# An antibody Fv against a Pseudomonas carrier domain

Target, from a Pseudomonas carrier domain-containing protein: MNSAQVQEEVSLLWRKVLPEGEFDQYSDFISAGGNSLKVISLFVQIMKKFNVKLEIKNFARLNTINNQADFISNEIRRRNA

Starting Fv: VH: QVQLQESGAEVMKPGASVKISCKATGYNILEYFWEWMKQRPGGGLEYIGEINFLMGLLYYNEKFKGKATFTADTSSNTAYMQLSSLTSEDSAVYYCARDDNDDEYWGQGTTLTVSS VL: DIELTQSPATLSVTPGDSVSLSCRASQSVNNNLHWYQQKSHEPPRLLIKYASELQSGIPSRFSGSGSGTDFTLSINSVETEDFGMYFCGQRDGFRLTFGGGTKLEIK

Modelled complex:
Amino acid sequence: MNSAQVQEEVSLLWRKVLPEGEFDQYSDFISAGGNSLKVISLFVQIMKKFNVKLEIKNFARLNTINNQADFISNEIRRRNA
Amino acid sequence: QVQLQESGAEVMKPGASVKISCKATGYNILEYFWEWMKQRPGGGLEYIGEINFLMGLLYYNEKFKGKATFTADTSSNTAYMQLSSLTSEDSAVYYCARDDNDDEYWGQGTTLTVSS
Amino acid sequence: DIELTQSPATLSVTPGDSVSLSCRASQSVNNNLHWYQQKSHEPPRLLIKYASELQSGIPSRFSGSGSGTDFTLSINSVETEDFGMYFCGQRDGFRLTFGGGTKLEIK
């Protein structure tokens, strides 16, 4: 799965968790209508989708689609390099 | 250095249950993936399972389903693994560990001896 | 079920020798193979992640190679502190499987 595919899949998860939200790949999840429970829901779905570990304490670094996709893409690359 | 503190050595009778604790100072136990491993005399390592309590993610080695149970005590910030229906085959060193994709930290180990 | 087979079971060497330890997976694991060191009376320590990524604080005399099913841990010029057990482990994010280990001992 390439970086563009990862970003698309993460965007779909955001739309699922924030159905009324307006956002792009640089939007902050909380500003787009997220909250702590929705962060957990999003992170669980990402972890199940991509087999990567996420911890809530790192949310500040993983607050946008772009930052989440970059993290996930790095992990996928390490596993297949 | 990050340190994981496990409970002290245990000597138990067959058929009993035991709880092994794992505590990390400065960390919220609900937010981490806690892994547990078994090492028998002779050196072999086995993964038991892992849990993130906050996000409700739980994985087991099938061999340990029904044997091992994971719990947390938020007032003491301590993770536990309970082993039930002990037999001599449960005599081993048990490790807790934390993995975050980059770093992996192991506790010092808890020696369990099950003898009649 | 993925099985990891390590060889040899025991390797006796003199400090200064260079050695290679083998780990073979029963099916392809891509780069999801990791190496651990365990010294006497200590917990295991992660040396190498994803076949070849040397962990912070690990001496550069350690290196890893391989992909798929065949993996090698190499120690260039063994030092006295290197004696102990070495395990390979497989994990794709979650769930860890270990090999049986190789004991590196002084000749």

Numbering is sequential along each chain, with no antibody scheme applied. Binder residues carry VH or VL, and unprefixed residues belong to the target. Structures and binding effects throughout are a prediction model's plausible estimates, and none has been measured.

The site includes a hydrophobic helical patch (I40, V44, M47, I56), a loop from N51 to E55, and a charged helical stretch (E75, R78, R79). Each candidate is compared with the reference, the best design so far, which is initially the starting Fv.

## The CDR3 loops around K53

VH D99E brings a large predicted loss. VH D99 forms a salt bridge with K53, as do VH E35 and VH E50. Glutamate keeps the charge, but the model cannot place this candidate reliably. The added length may fit poorly here, though no contacts are available to confirm it.

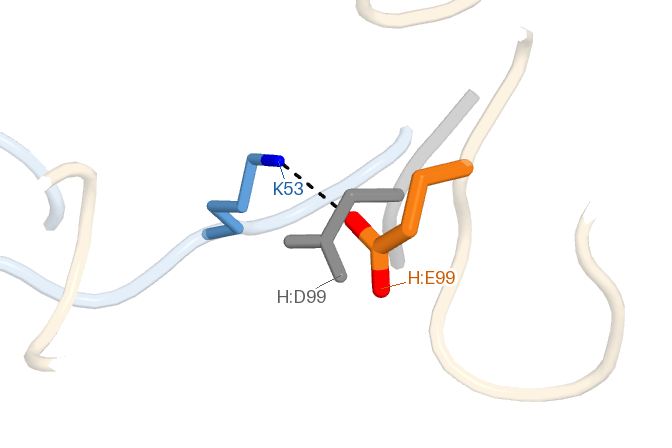
VH D99E near K53, with the old side chain gray, the new one orange and target residues blue. The close-ups each come from a single predicted structure, whose polar contacts are dashed; the text goes by what most predictions agree on, which may be fewer bonds.

Together, VH F33S and VL F94W are expected to reduce affinity sharply. Both phenylalanines lie against M47 and K53, and VL F94 also reaches N51 and V52. Serine removes a ring and tryptophan enlarges one. With no dependable structure, the blame cannot be divided.

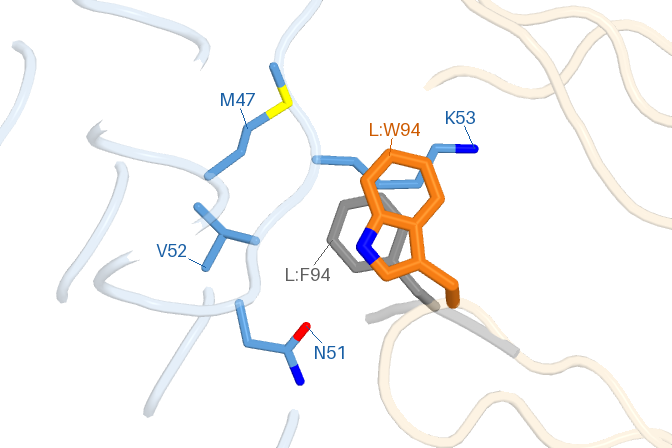
VL F94W with M47, N51, V52 and K53.

VL G93P is predicted to destabilize the complex severely. Glycine only grazes the target, whereas proline presses against N51, V52, K53 and R79 and makes a backbone hydrogen bond to K53. Elsewhere, VH M55 loses I40 and VH L57 loses K48. A stiffer loop may gain local contact at the expense of the overall fit.

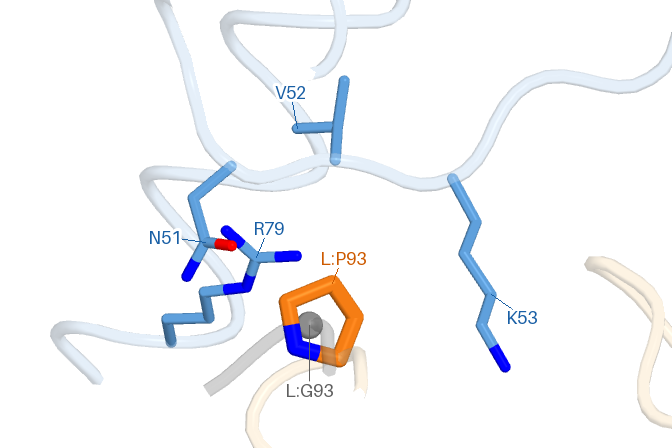
VL G93P with N51, V52, K53 and R79.

## VH CDR3 and VL CDR1

With VH D100T, VH N101T and VL N30F, predicted binding is greatly reduced. The mutations remove a negative charge near E55, but also replace two interacting asparagines. VH N101 hydrogen-bonds to the K53 backbone and, through its own backbone, to R78, while VL N30 bonds to N80. The binding geometry becomes uncertain, leaving the cause open.

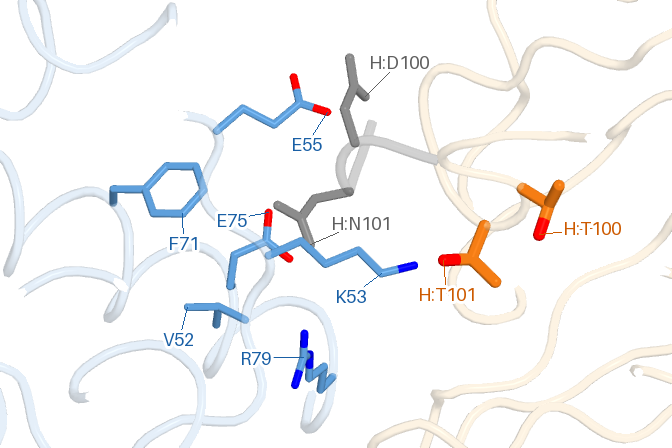
VH D100T and VH N101T overlaid on the reference pose, with V52, K53, E55, F71, E75 and R79.

The pair VH D99V and VH N101E gives a large predicted loss. Valine cannot form the K53 salt bridge, and glutamate adds negative charge at a position that touches E75. Repulsion is plausible, but no trustworthy complex emerges to test it.

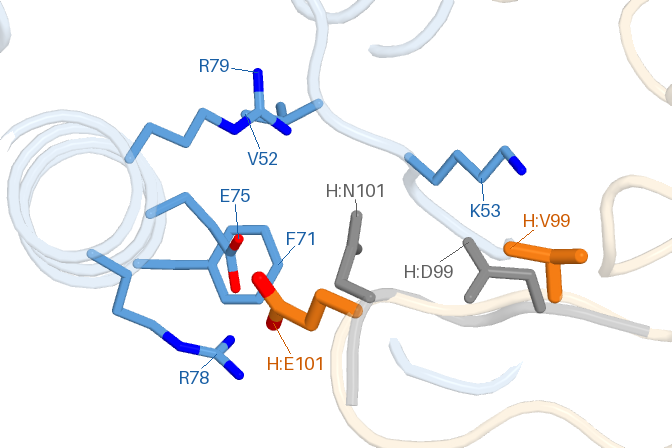
VH D99V and VH N101E overlaid on the reference pose, with V52, K53, F71, E75, R78 and R79.

VH N101S alone is expected to reduce affinity substantially. The hydrogen bonds to K53 and R78 disappear, and serine sits loosely near E55, K57, N58 and R61. VH D102 also loses its R78 salt bridge. Asparagine's amide seems to help position this loop.

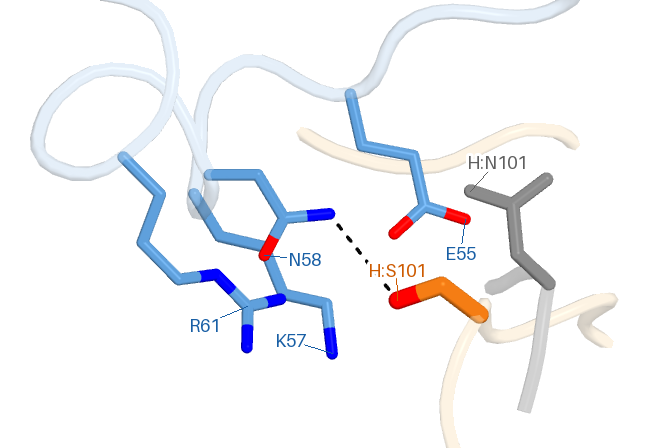
VH N101S, with the old binder overlaid on the new pose, near E55, K57, N58 and R61.

VL N32S is predicted to stabilize the complex. Asparagine rests against R79, while the smaller serine only brushes it, and VL K49 no longer lies close to the similarly charged R78. Reduced crowding or repulsion may explain the gain. This candidate becomes the reference.

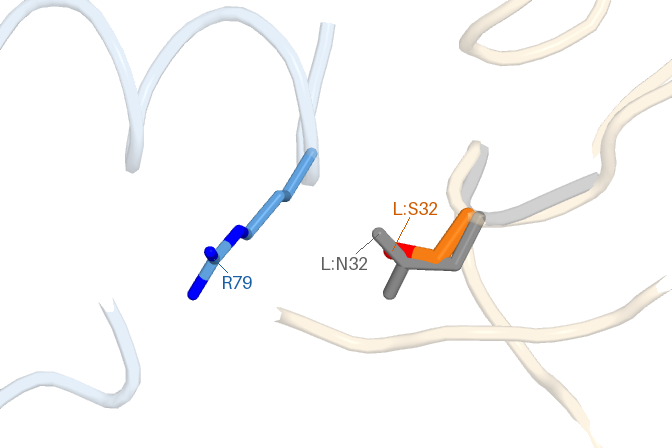
VL N32S beside R79.

## The hydrophobic patch and adjoining loop

For VH Y32R, predicted binding is strongly reduced. Tyrosine lies against K57, but arginine meets N51 in a different binding orientation. A positive charge beside K57 may disfavor the original arrangement.

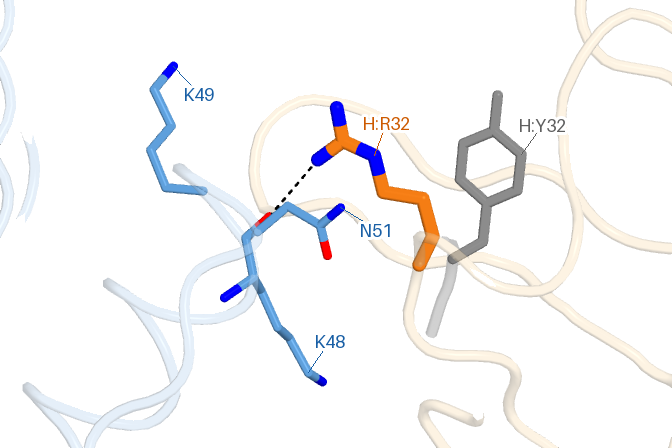
VH Y32R, with the old binder overlaid on the new pose, near target residues K48, K49 and N51.

Combining VH D100E with VL F94W is predicted to destabilize the complex badly. The first mutation keeps a negative charge near E55, and the second adds bulk against M47 and the N51–K53 stretch. No reliable arrangement is found. Both candidates containing VL W94 fare poorly, which casts suspicion on it, although neither isolates it.

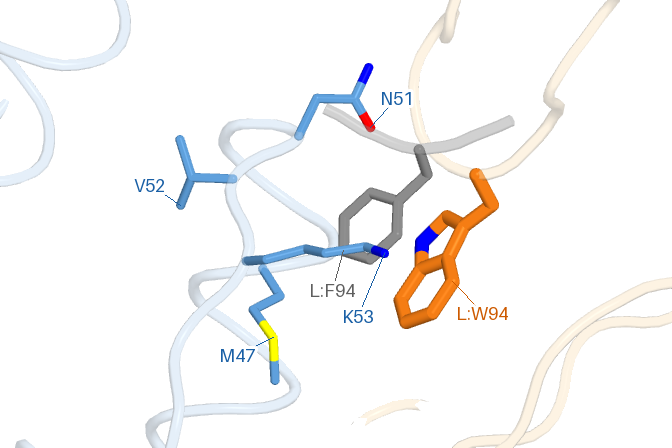
VL F94W with M47, N51, V52 and K53.

VH N52S with VH M55F is expected to enhance affinity. VH position 52 has no persistent target contact before or after. VH F55 keeps methionine's contacts with I40, F43, M47 and I56 and adds V44. A broad ring plausibly suits this nonpolar surface, though serine could contribute indirectly. Both mutations enter the reference.

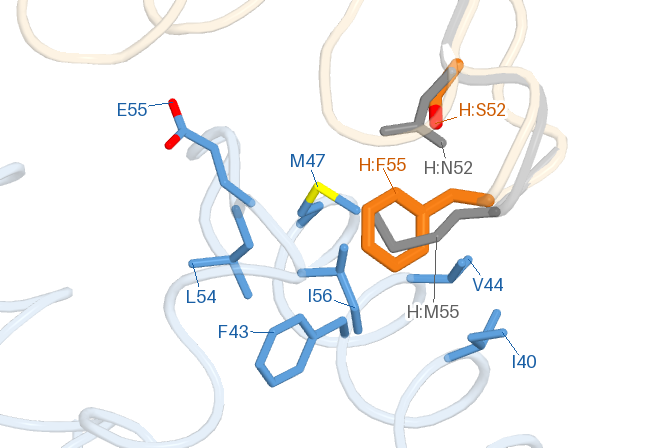
VH M55F and VH N52S with target residues I40, F43, V44, M47, L54, E55 and I56.

## From N51 to the target's C terminus

On this background, VL G93P gives a predicted loss. Proline again contacts N51 and bonds to K53 through the backbone. However, neighboring VL D92 loses its R79 salt bridge and trades its backbone hydrogen bond to N51 for a side-chain one, while VL Y50 loses its bond to E75. The new contacts apparently do not compensate.

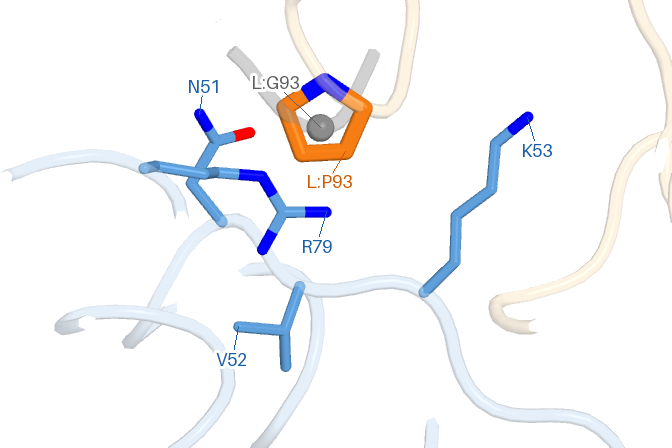
VL G93P with N51, V52, K53 and R79.

With VH F33W, VL N30G and VL N31L, predicted binding is improved. Tryptophan retains M47 and K53 and adds a hydrogen bond to the backbone of the target's L54, which phenylalanine's ring cannot donate. VL G30 gives up the bond to N80. VL L31 lies against R78 and A81, and the backbone hydrogen bond at this position moves from R79 to R78.

Elsewhere, VH D100 gains a salt bridge with K57, while VH Y32 loses contact with E55 and K57. No single mutation can be credited, and all three are carried forward.

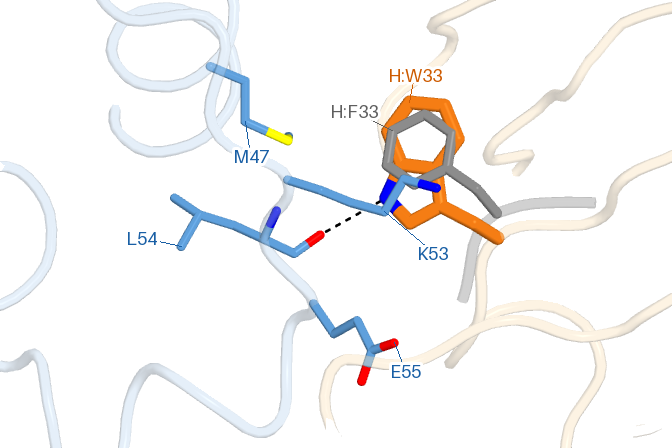
VH F33W with target residues M47, K53, L54 and E55.

VL G93F is expected to reduce affinity. The ring reaches N51 and V52, where glycine makes little contact, but VL D92 loses its backbone bond to N51 and its packing against R79. As with proline, filling this position seems to disturb nearby interactions.

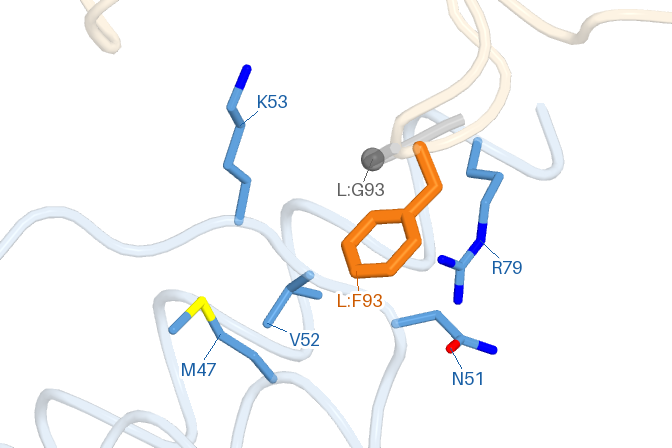
VL G93F with M47, N51, V52, K53 and R79.

## VH CDR3 and its neighbors

A predicted loss follows from VH E31L, VH N101Y and VL F94L together. VH L31 makes firmer contact with I56. VH N101, which in this reference bonds to N58, becomes a tyrosine that touches F71 and hydrogen-bonds to E55 and R78. VL L94 keeps only K53, giving up M47, N51 and V52, and VL D92 loses its R79 salt bridge. The weakened VL CDR3 contacts may outweigh the additions, but the effects are not separated.

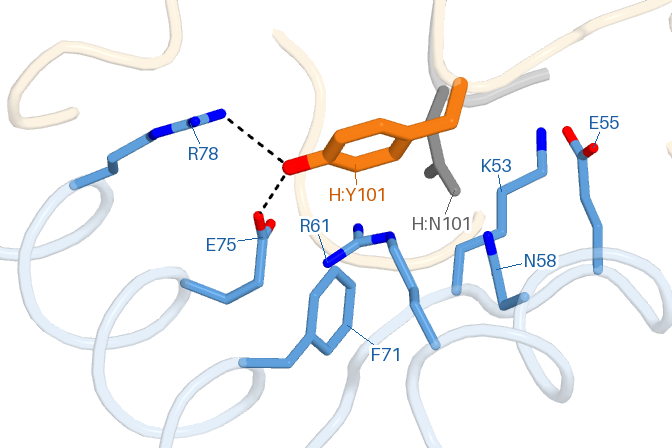
VH N101Y with K53, E55, N58, R61, F71, E75 and R78.

VH D99I leaves predicted binding essentially unchanged. A backbone hydrogen bond to K53 replaces the salt bridge, while VH Y32 regains E55 and K57 and VH E31 meets I56. The charge thus appears dispensable on this background, so its removal need not explain the earlier result with valine. The reference stays as it is.

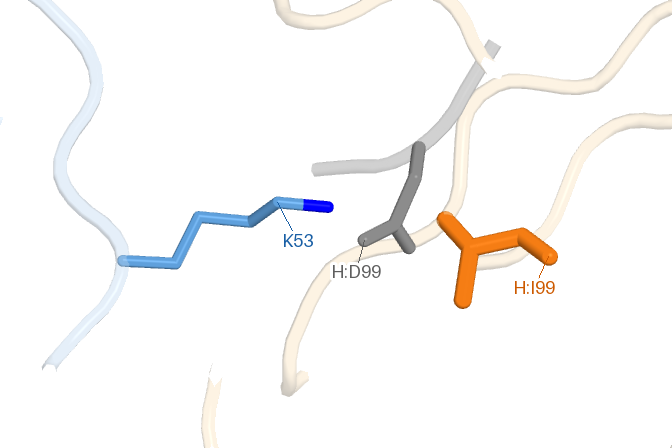
VH D99I beside K53.

## The whole interface

The best design carries VH F33W, N52S and M55F, with VL N30G, N31L and N32S. It shows a large predicted gain over the start, and its interface is modelled with confidence.

Final Fv: VH: QVQLQESGAEVMKPGASVKISCKATGYNILEYWWEWMKQRPGGGLEYIGEISFLFGLLYYNEKFKGKATFTADTSSNTAYMQLSSLTSEDSAVYYCARDDNDDEYWGQGTTLTVSS VL: DIELTQSPATLSVTPGDSVSLSCRASQSVGLSLHWYQQKSHEPPRLLIKYASELQSGIPSRFSGSGSGTDFTLSINSVETEDFGMYFCGQRDGFRLTFGGGTKLEIK

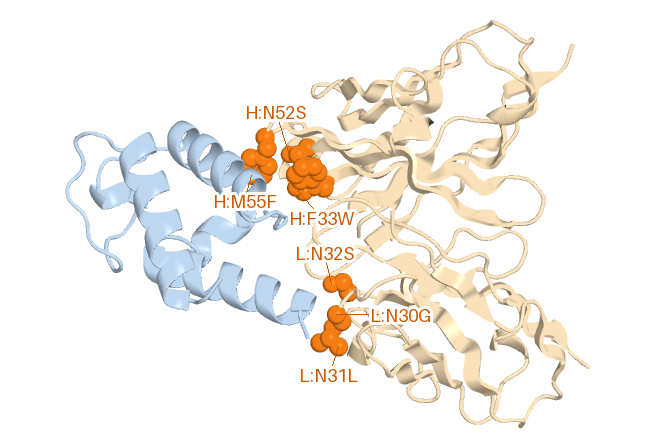
The final complex, with the target pale blue, the binder pale orange and side chains that differ from the start as orange spheres.

The predictions favor hydrophobic cover for the patch around I40, F43, V44, M47 and I56, supplied by VH L54, VH F55 and VH L57. They favor aromatic rings against M47 and K53, from VH W33 and VL F94. Acidic side chains meet the target's positive charges: VH E35, VH E50 and the apparently replaceable VH D99 at K53, VH D100 and VH D102 at K57, and VL D92 at R79. Near the C terminus, the favored design places VL L31 and VL Y50 against R78, with small residues at VL 30 and VL 32.

The predictions argue for keeping glycine at VL 93 and asparagine at VH 101, and against arginine at VH 32 or glutamate at VH 99. Resizing VL F94 also looks risky, although it is only tested in combination. Added contacts offer no dependable predicted benefit when they displace existing ones.